Student: The target is the transcriptional regulator BlaI from Arachnia propionica: MMARGELERQVMVLLWRAGEPLTVADVQGLLIRDRDLAYTTVMTVLDRLAKKGLARRERRGRAWCYEPTDPQSVVLAREMAGLLRDVPAEVRDEALRLLSESLSLPSPTP

The starting nanobody, numbered sequentially, is: DVQLVESGGGLVQPGGSLRLSCAASESIFRLGAMAWYRQGPGEQRELVAVIASRGLTGYADSVKGRFTISRDNAKNMVYLLMSNLRPEDTAVYYCNRVYGEPWGQGTQVTVSS

Predicted complex (target, then binder):
């Protein structure tokens, strides 16, 4: 069973990957789980993402469609900048150096 | 007037392959993501694979790596390529839009030695 924060993350990943607006039913189906999530649960998550400004919605016929407000890279950059705001410059520089080193780790083996 | 027609089922040995086809009316096909479901004897219908209009797919864990869903938007067709079939894949297979109604007749797939 997926925690609520993880469900929000998975929904955003679907929205970014889709390249098209998705309805609540579309997202519900694409998640494919051992147990179906209720339609209203998926709708609530999508509405929360829209309230947070991570997704936007528009009407298509009688259904709401959702898509990301920004590309994933923009959202990640914004979040990282937020974490670094108000830290001393020397702490920020060292954190970025350590992050760069961790991301330069060797490629996965076959 | 038929809105959903599944075909391509049959009897196949374990390890074999089948390709299912679904012809959908334009009104159903254009509503969004399309899906394949299956229903084994005495079981509830379960979602197997989903494909969004521009090709994003999702699969049940039991079929990942063995089944491939695809769609042809120009022909209003959805396909399910099933490989490395197992006896537990035996079921009637149905296509529809995600959580759609009504259902077609389905196509029987039987995996038996």

Tutor: Every structure and binding effect here is a computer prediction, not a measurement.

Student: The first trial pairs G32Q in the binder's CDR1 with V98L in CDR3. What happens?

Tutor: Predicted affinity is much lower. Gly32 only grazes the target's Asp26 and Arg60, while Val98 rests against its Ala25 and Gly29. The variant has no reliable pose. Both mutations add bulk, so crowding is plausible, but neither can be singled out.

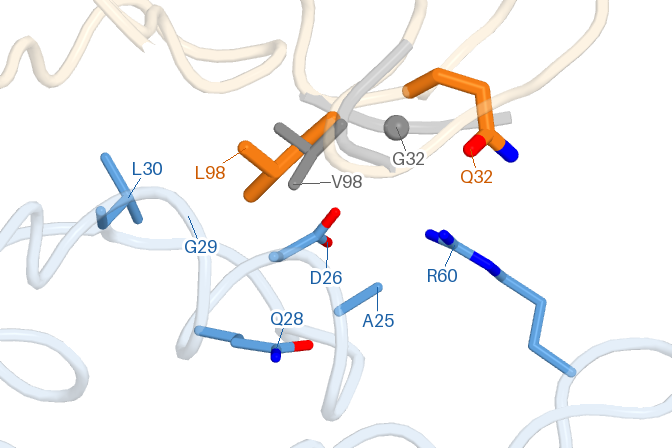
G32Q and V98L overlaid on the earlier pose near Ala25, Asp26, Gly29 and Arg60, with old side chains gray, new ones orange and target residues blue. Here and below, any dashes link polar atoms that lie close in one sampled model; the description keeps to bonds found in a majority of the models.

Student: What about R54K, in CDR2?

Tutor: It is predicted to be harmless, with no real gain. Like arginine, lysine hydrogen-bonds to the backbone of the target's Gly19, lies against Glu20 and bonds to it through its own backbone. Only the packing on Gly19 goes, so either long, positive side chain seems to suit this loop. The starting design stays the current lead.

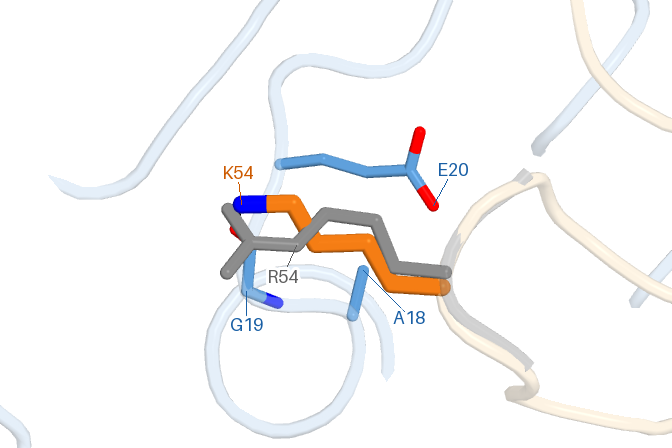
R54K beside the target's Ala18, Gly19 and Glu20.

Student: And R54G?

Tutor: Predicted affinity is lower, and the placement becomes uncertain. Glycine has no side chain to reach the target's Gly19 or cover Glu20, which probably explains the loss.

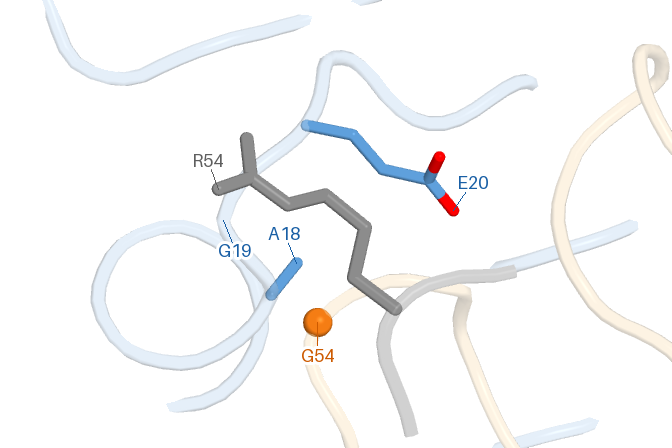
R54G near the target's Gly19 and Glu20.

Student: How do L56E in CDR2 and Y99S in CDR3 fare together?

Tutor: The pair is predicted to be very harmful, and no dependable pose emerges. Leu56 sits against the target's Arg17, Ala18 and Leu30, and Tyr99 against its Gln28. Putting a charge on a largely greasy patch could be costly, as could removing the ring.

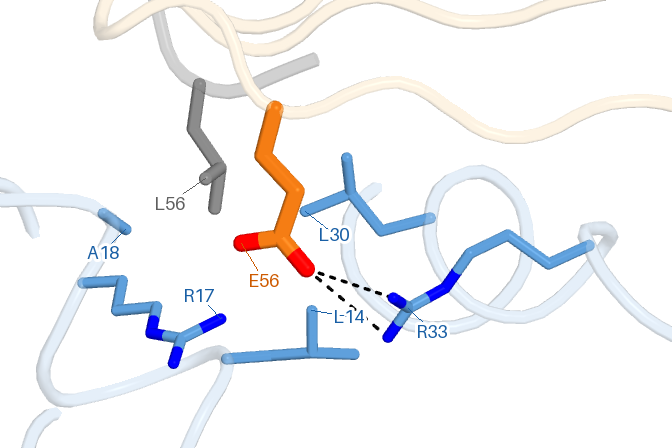
L56E among the target's Leu14, Arg17, Ala18 and Leu30.

Student: What does V98G do?

Tutor: It makes predicted affinity far lower, with no settled pose. Glycine gives up the carbons that cover the target's Ala25 and Gly29, and it may also loosen CDR3.

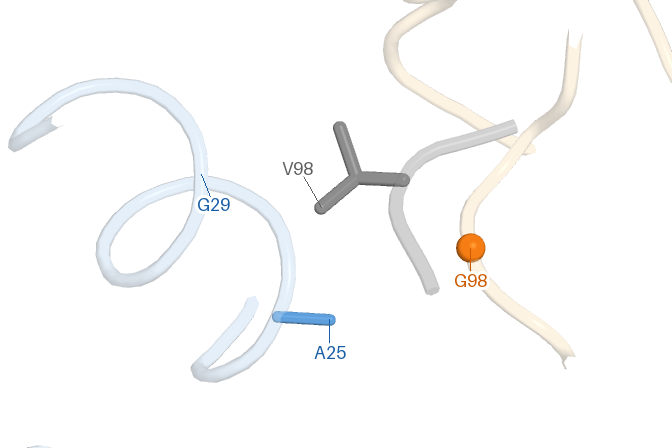
V98G overlaid on the earlier pose, by the target's Ala25 and Gly29.

Student: Next is V50I, in CDR2.

Tutor: That is predicted to be strongly harmful. Val50 nestles against the target's Gly29, Leu30 and Ile32, whereas the isoleucine variant cannot be placed with confidence. There may be no room for another carbon.

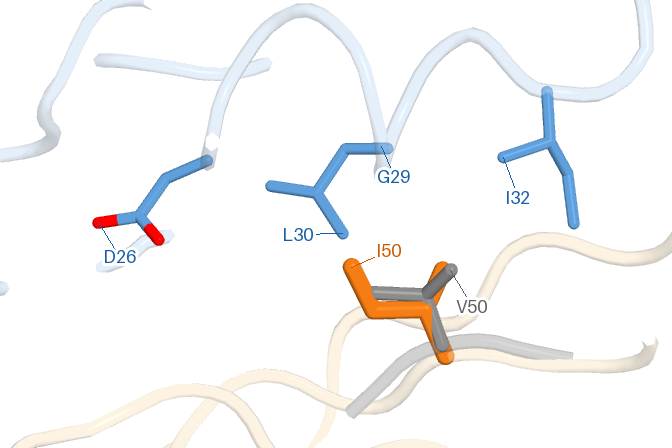
V50I facing the target's Gly29, Leu30 and Ile32.

Student: And S53G, also in CDR2?

Tutor: Predicted affinity is higher, so this becomes the current lead. The backbone hydrogen bond to the target's Glu20 persists, and the changes lie elsewhere. The binder's Ala60 now touches Ile32, and its Asp61 trades a like-charge neighbor, Asp34, for a salt bridge with Arg33. In exchange, the binder's Lys64 nears that same positive arginine, Leu47 loses Gly29 and Val50 loses Ile32. Glycine's flexibility may let the binder settle differently.

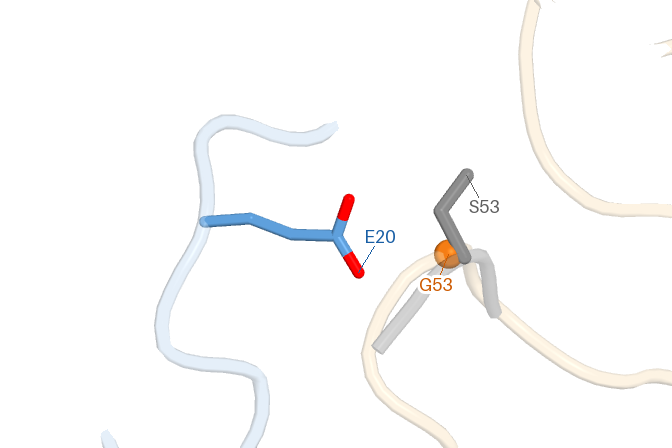
S53G next to the target's Glu20.

Student: What comes of adding L31V in CDR1 and G58Y in CDR2?

Tutor: Predicted affinity is far lower, with no trustworthy pose. In the current lead, Leu31 bonds through its backbone to the target's Arg60, and Gly58 just brushes Leu30 and Ile32. Tyrosine might be too large there, though valine could also be responsible.

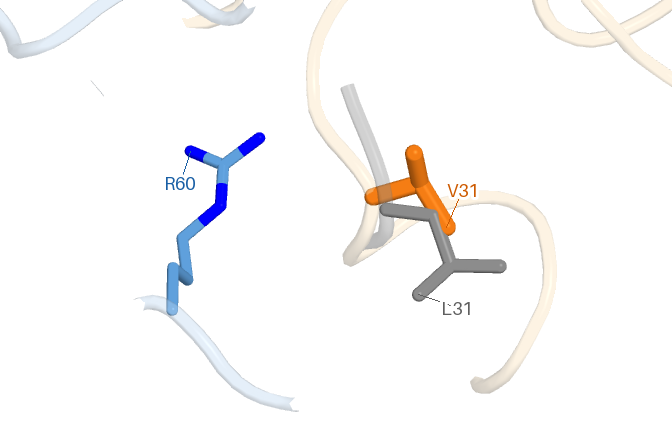
L31V overlaid on the earlier pose, near the target's Arg60.

Student: How about G58A?

Tutor: This mutation is predicted to be helpful and joins S53G in the current lead. The new methyl group meets the target's Leu30, apparently filling a small hydrophobic gap. The binder's framework residue Leu47 also regains Gly29, although its Leu31 loses the bond to Arg60.

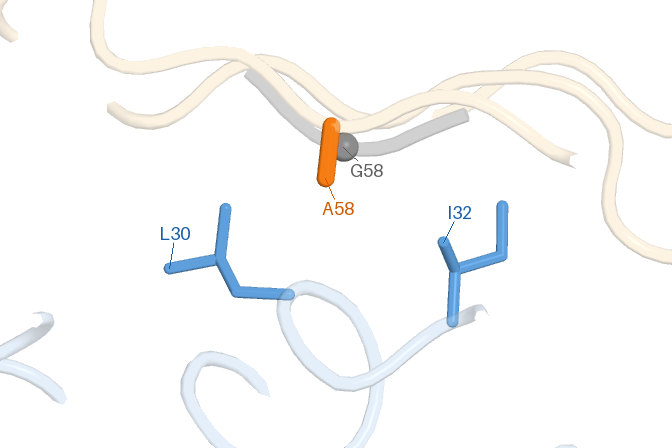
G58A beside the target's Leu30 and Ile32.

Student: Does F29L, in CDR1, change anything?

Tutor: Predicted affinity is essentially unchanged. Neither phenylalanine nor leucine makes lasting contact with the target, so the current lead keeps Phe29.

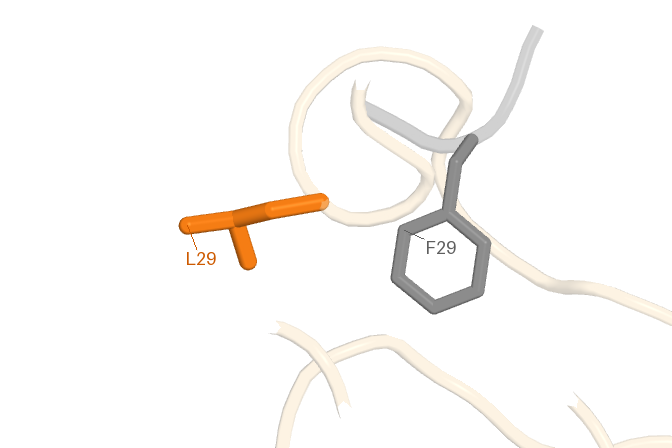
F29L with the old binder overlaid on the new pose and no target residue close enough to draw.

Student: What does V50I do in this background?

Tutor: Predicted affinity is lower, though less drastically than before. Isoleucine touches the target's Gly29 and Leu30 just as valine does, and the binder's Tyr99 even picks up Ala25. Those contacts don't explain the drop, but a tight fit remains possible.

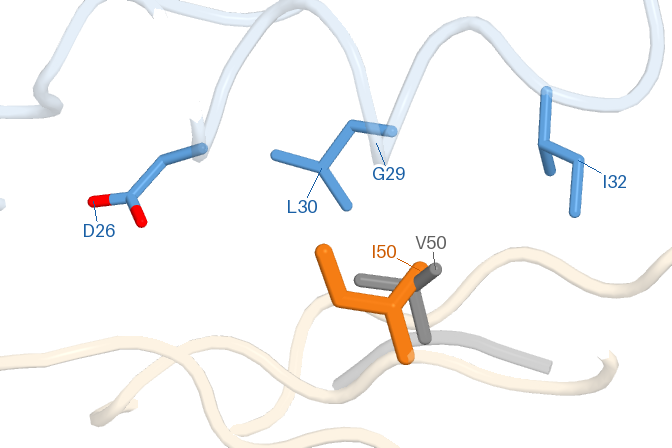
V50I near the target's Gly29, Leu30 and Ile32.

Student: And V98Y?

Tutor: It is predicted to be very harmful, leaving the pose in doubt. Valine lies on the target's helix at Ala25 and Gly29. Such small residues allow a close approach, which a large ring probably obstructs.

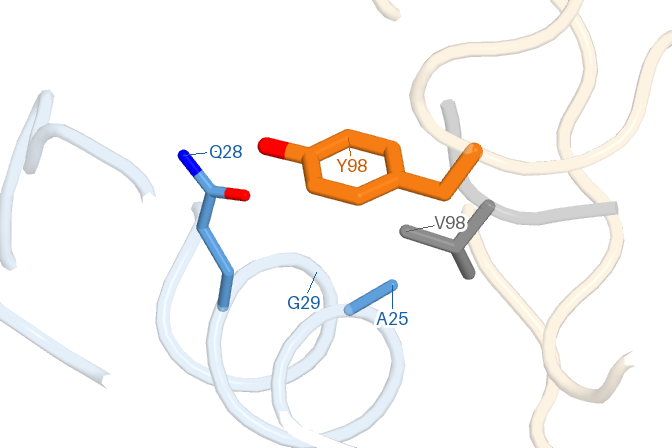
V98Y by the target's Ala25, Gln28 and Gly29.

Student: What is the outcome for L56W?

Tutor: Much lower predicted affinity. Leu56 now fits among the target's Leu14, Arg17, Ala18 and Leu30, while tryptophan yields no convincing pose. It is hydrophobic too, so its size and rigid shape are the likelier problem.

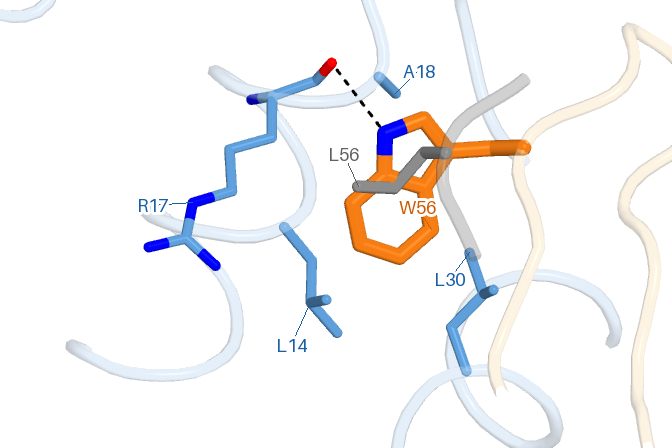
L56W among the target's Leu14, Arg17, Ala18 and Leu30.

Student: What about V50T together with V98P?

Tutor: The combination is predicted to be helpful, and both enter the current lead. Threonine is about valine's size and keeps the packing on the target's Gly29 and Leu30, while its hydroxyl adds a hydrogen bond to the Gly29 backbone. Pro98 keeps Gly29, releases Ala25 and may stiffen CDR3. The binder's Ala58 also reaches Ile32. Neither mutation appears alone, so the credit cannot be divided.

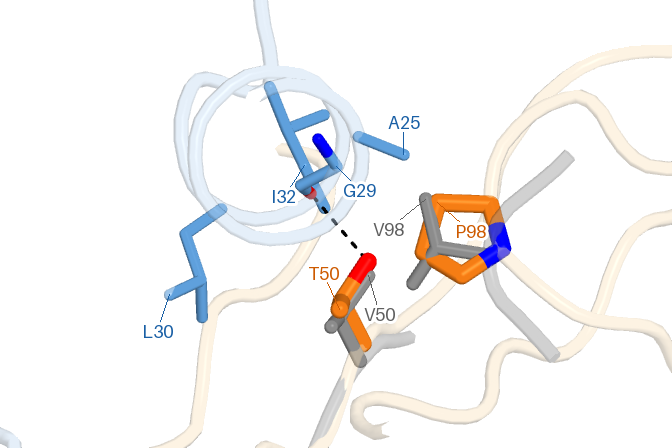
V50T and V98P with the target's Ala25, Gly29, Leu30 and Ile32.

Student: Then R54S with L56Y?

Tutor: Predicted affinity is much lower. Serine bonds to the backbone of the target's Ala18 but loses arginine's links to Gly19 and Glu20. Tyrosine touches the same four residues as leucine, though perhaps less comfortably. Either mutation could account for the decline.

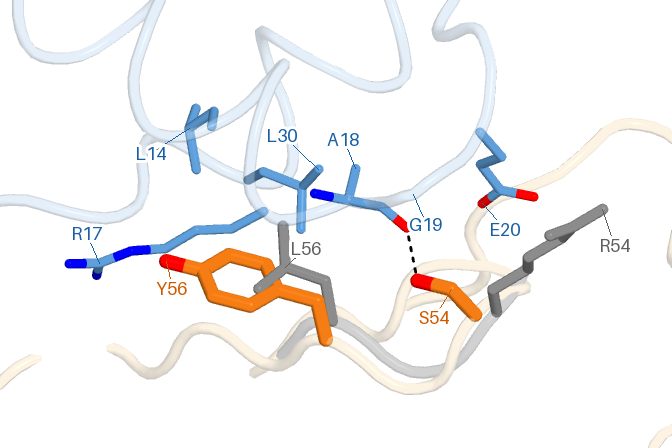
R54S and L56Y around the target's Leu14, Arg17, Ala18, Gly19, Glu20 and Leu30.

Student: How does G53E plus Y99R turn out?

Tutor: Together they are predicted to be severely harmful. Glu53 keeps the backbone bond and gains a salt bridge to the target's Arg60, but brings negative charge close to Glu20. Tyr99 by now packs against the target's Gln28 and Asp36 and hydrogen-bonds to the latter. Arginine keeps Gln28 but exchanges Asp36 for Tyr39. The repulsion, the lost bond or both may outweigh the new bridge.

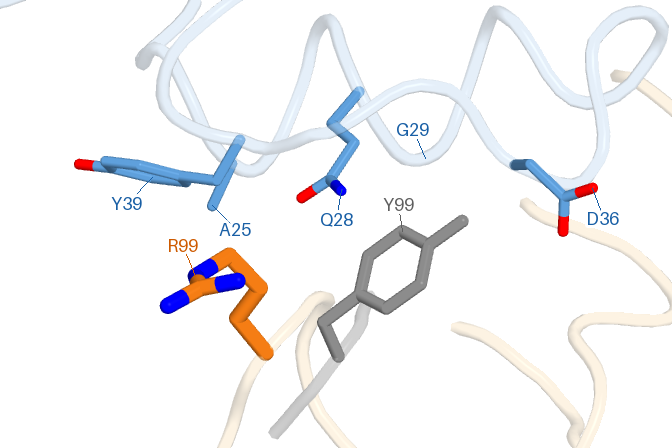
Y99R near the target's Gln28, Asp36 and Tyr39.

Student: And R54G on the current lead?

Tutor: Here predicted affinity is far lower. The backbone bond to the target's Glu20 survives, but the bond to Gly19 and the packing on Glu20 vanish. That suggests the side chain itself matters.

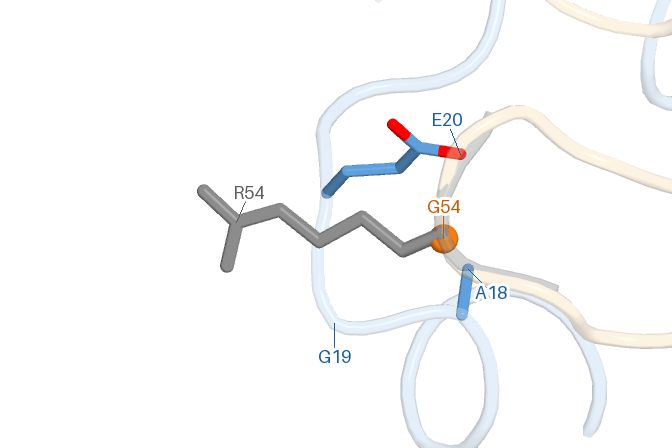
R54G beside the target's Ala18, Gly19 and Glu20.

Student: What does A52H do, in CDR2?

Tutor: It is predicted to be highly harmful, with no clear pose. Ala52 only skims the target's Glu20, Leu22 and Leu30, yet light contact need not mean spare room. The histidine ring probably crowds them.

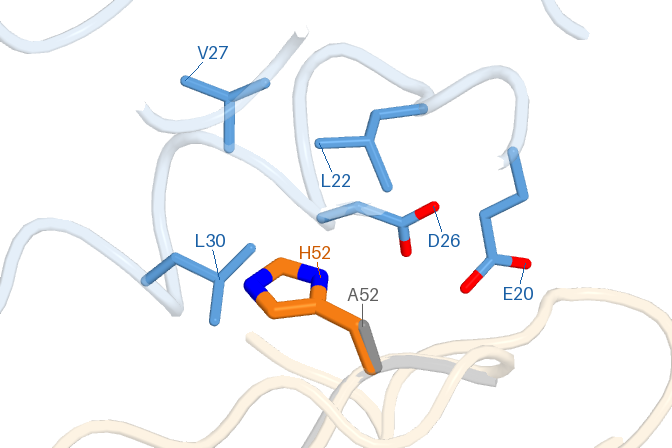
A52H overlaid on the earlier pose, near the target's Glu20, Leu22 and Leu30.

Student: Which design is best overall?

Tutor: The one carrying V50T, S53G, G58A and V98P, with a confidently modelled interface and much higher predicted affinity than the start: DVQLVESGGGLVQPGGSLRLSCAASESIFRLGAMAWYRQGPGEQRELVATIAGRGLTAYADSVKGRFTISRDNAKNMVYLLMSNLRPEDTAVYYCNRPYGEPWGQGTQVTVSS

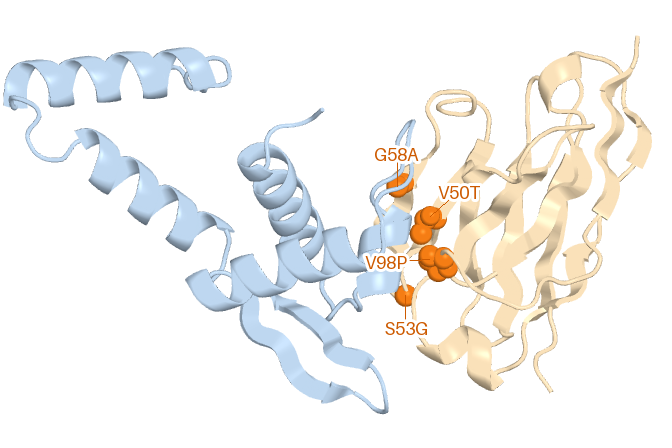
The final complex, with the target pale blue, the binder pale orange and side chains that differ from the start as orange spheres.

Student: So what does this target want from a binder?

Tutor: The predictions favor compact side chains against its helix at Gly29 and Leu30 and the neighboring Ile32. The binder supplies Ala58 and, as a pair, the hydrogen-bonding Thr50 and Pro98, supported by Leu47. Leucine at binder position 56 suits the patch formed by the target's Leu14, Arg17, Ala18 and Leu30. The target's Gly19 and Glu20 loop favors glycine at binder position 53 and a long, positive side chain at 54.

Polar contacts complete the final model. The binder's Tyr99 bonds to Asp36, while the target's Asp26 takes a backbone bond from Ala33 and a salt bridge from Arg97, two binder positions that no trial varies.

The predictions argue against isoleucine at binder position 50, large rings at 52, 56 or 98, and glycine at 54 or 98. New negative charges at 53 or 56 are also suspect, though they appear only in paired mutations.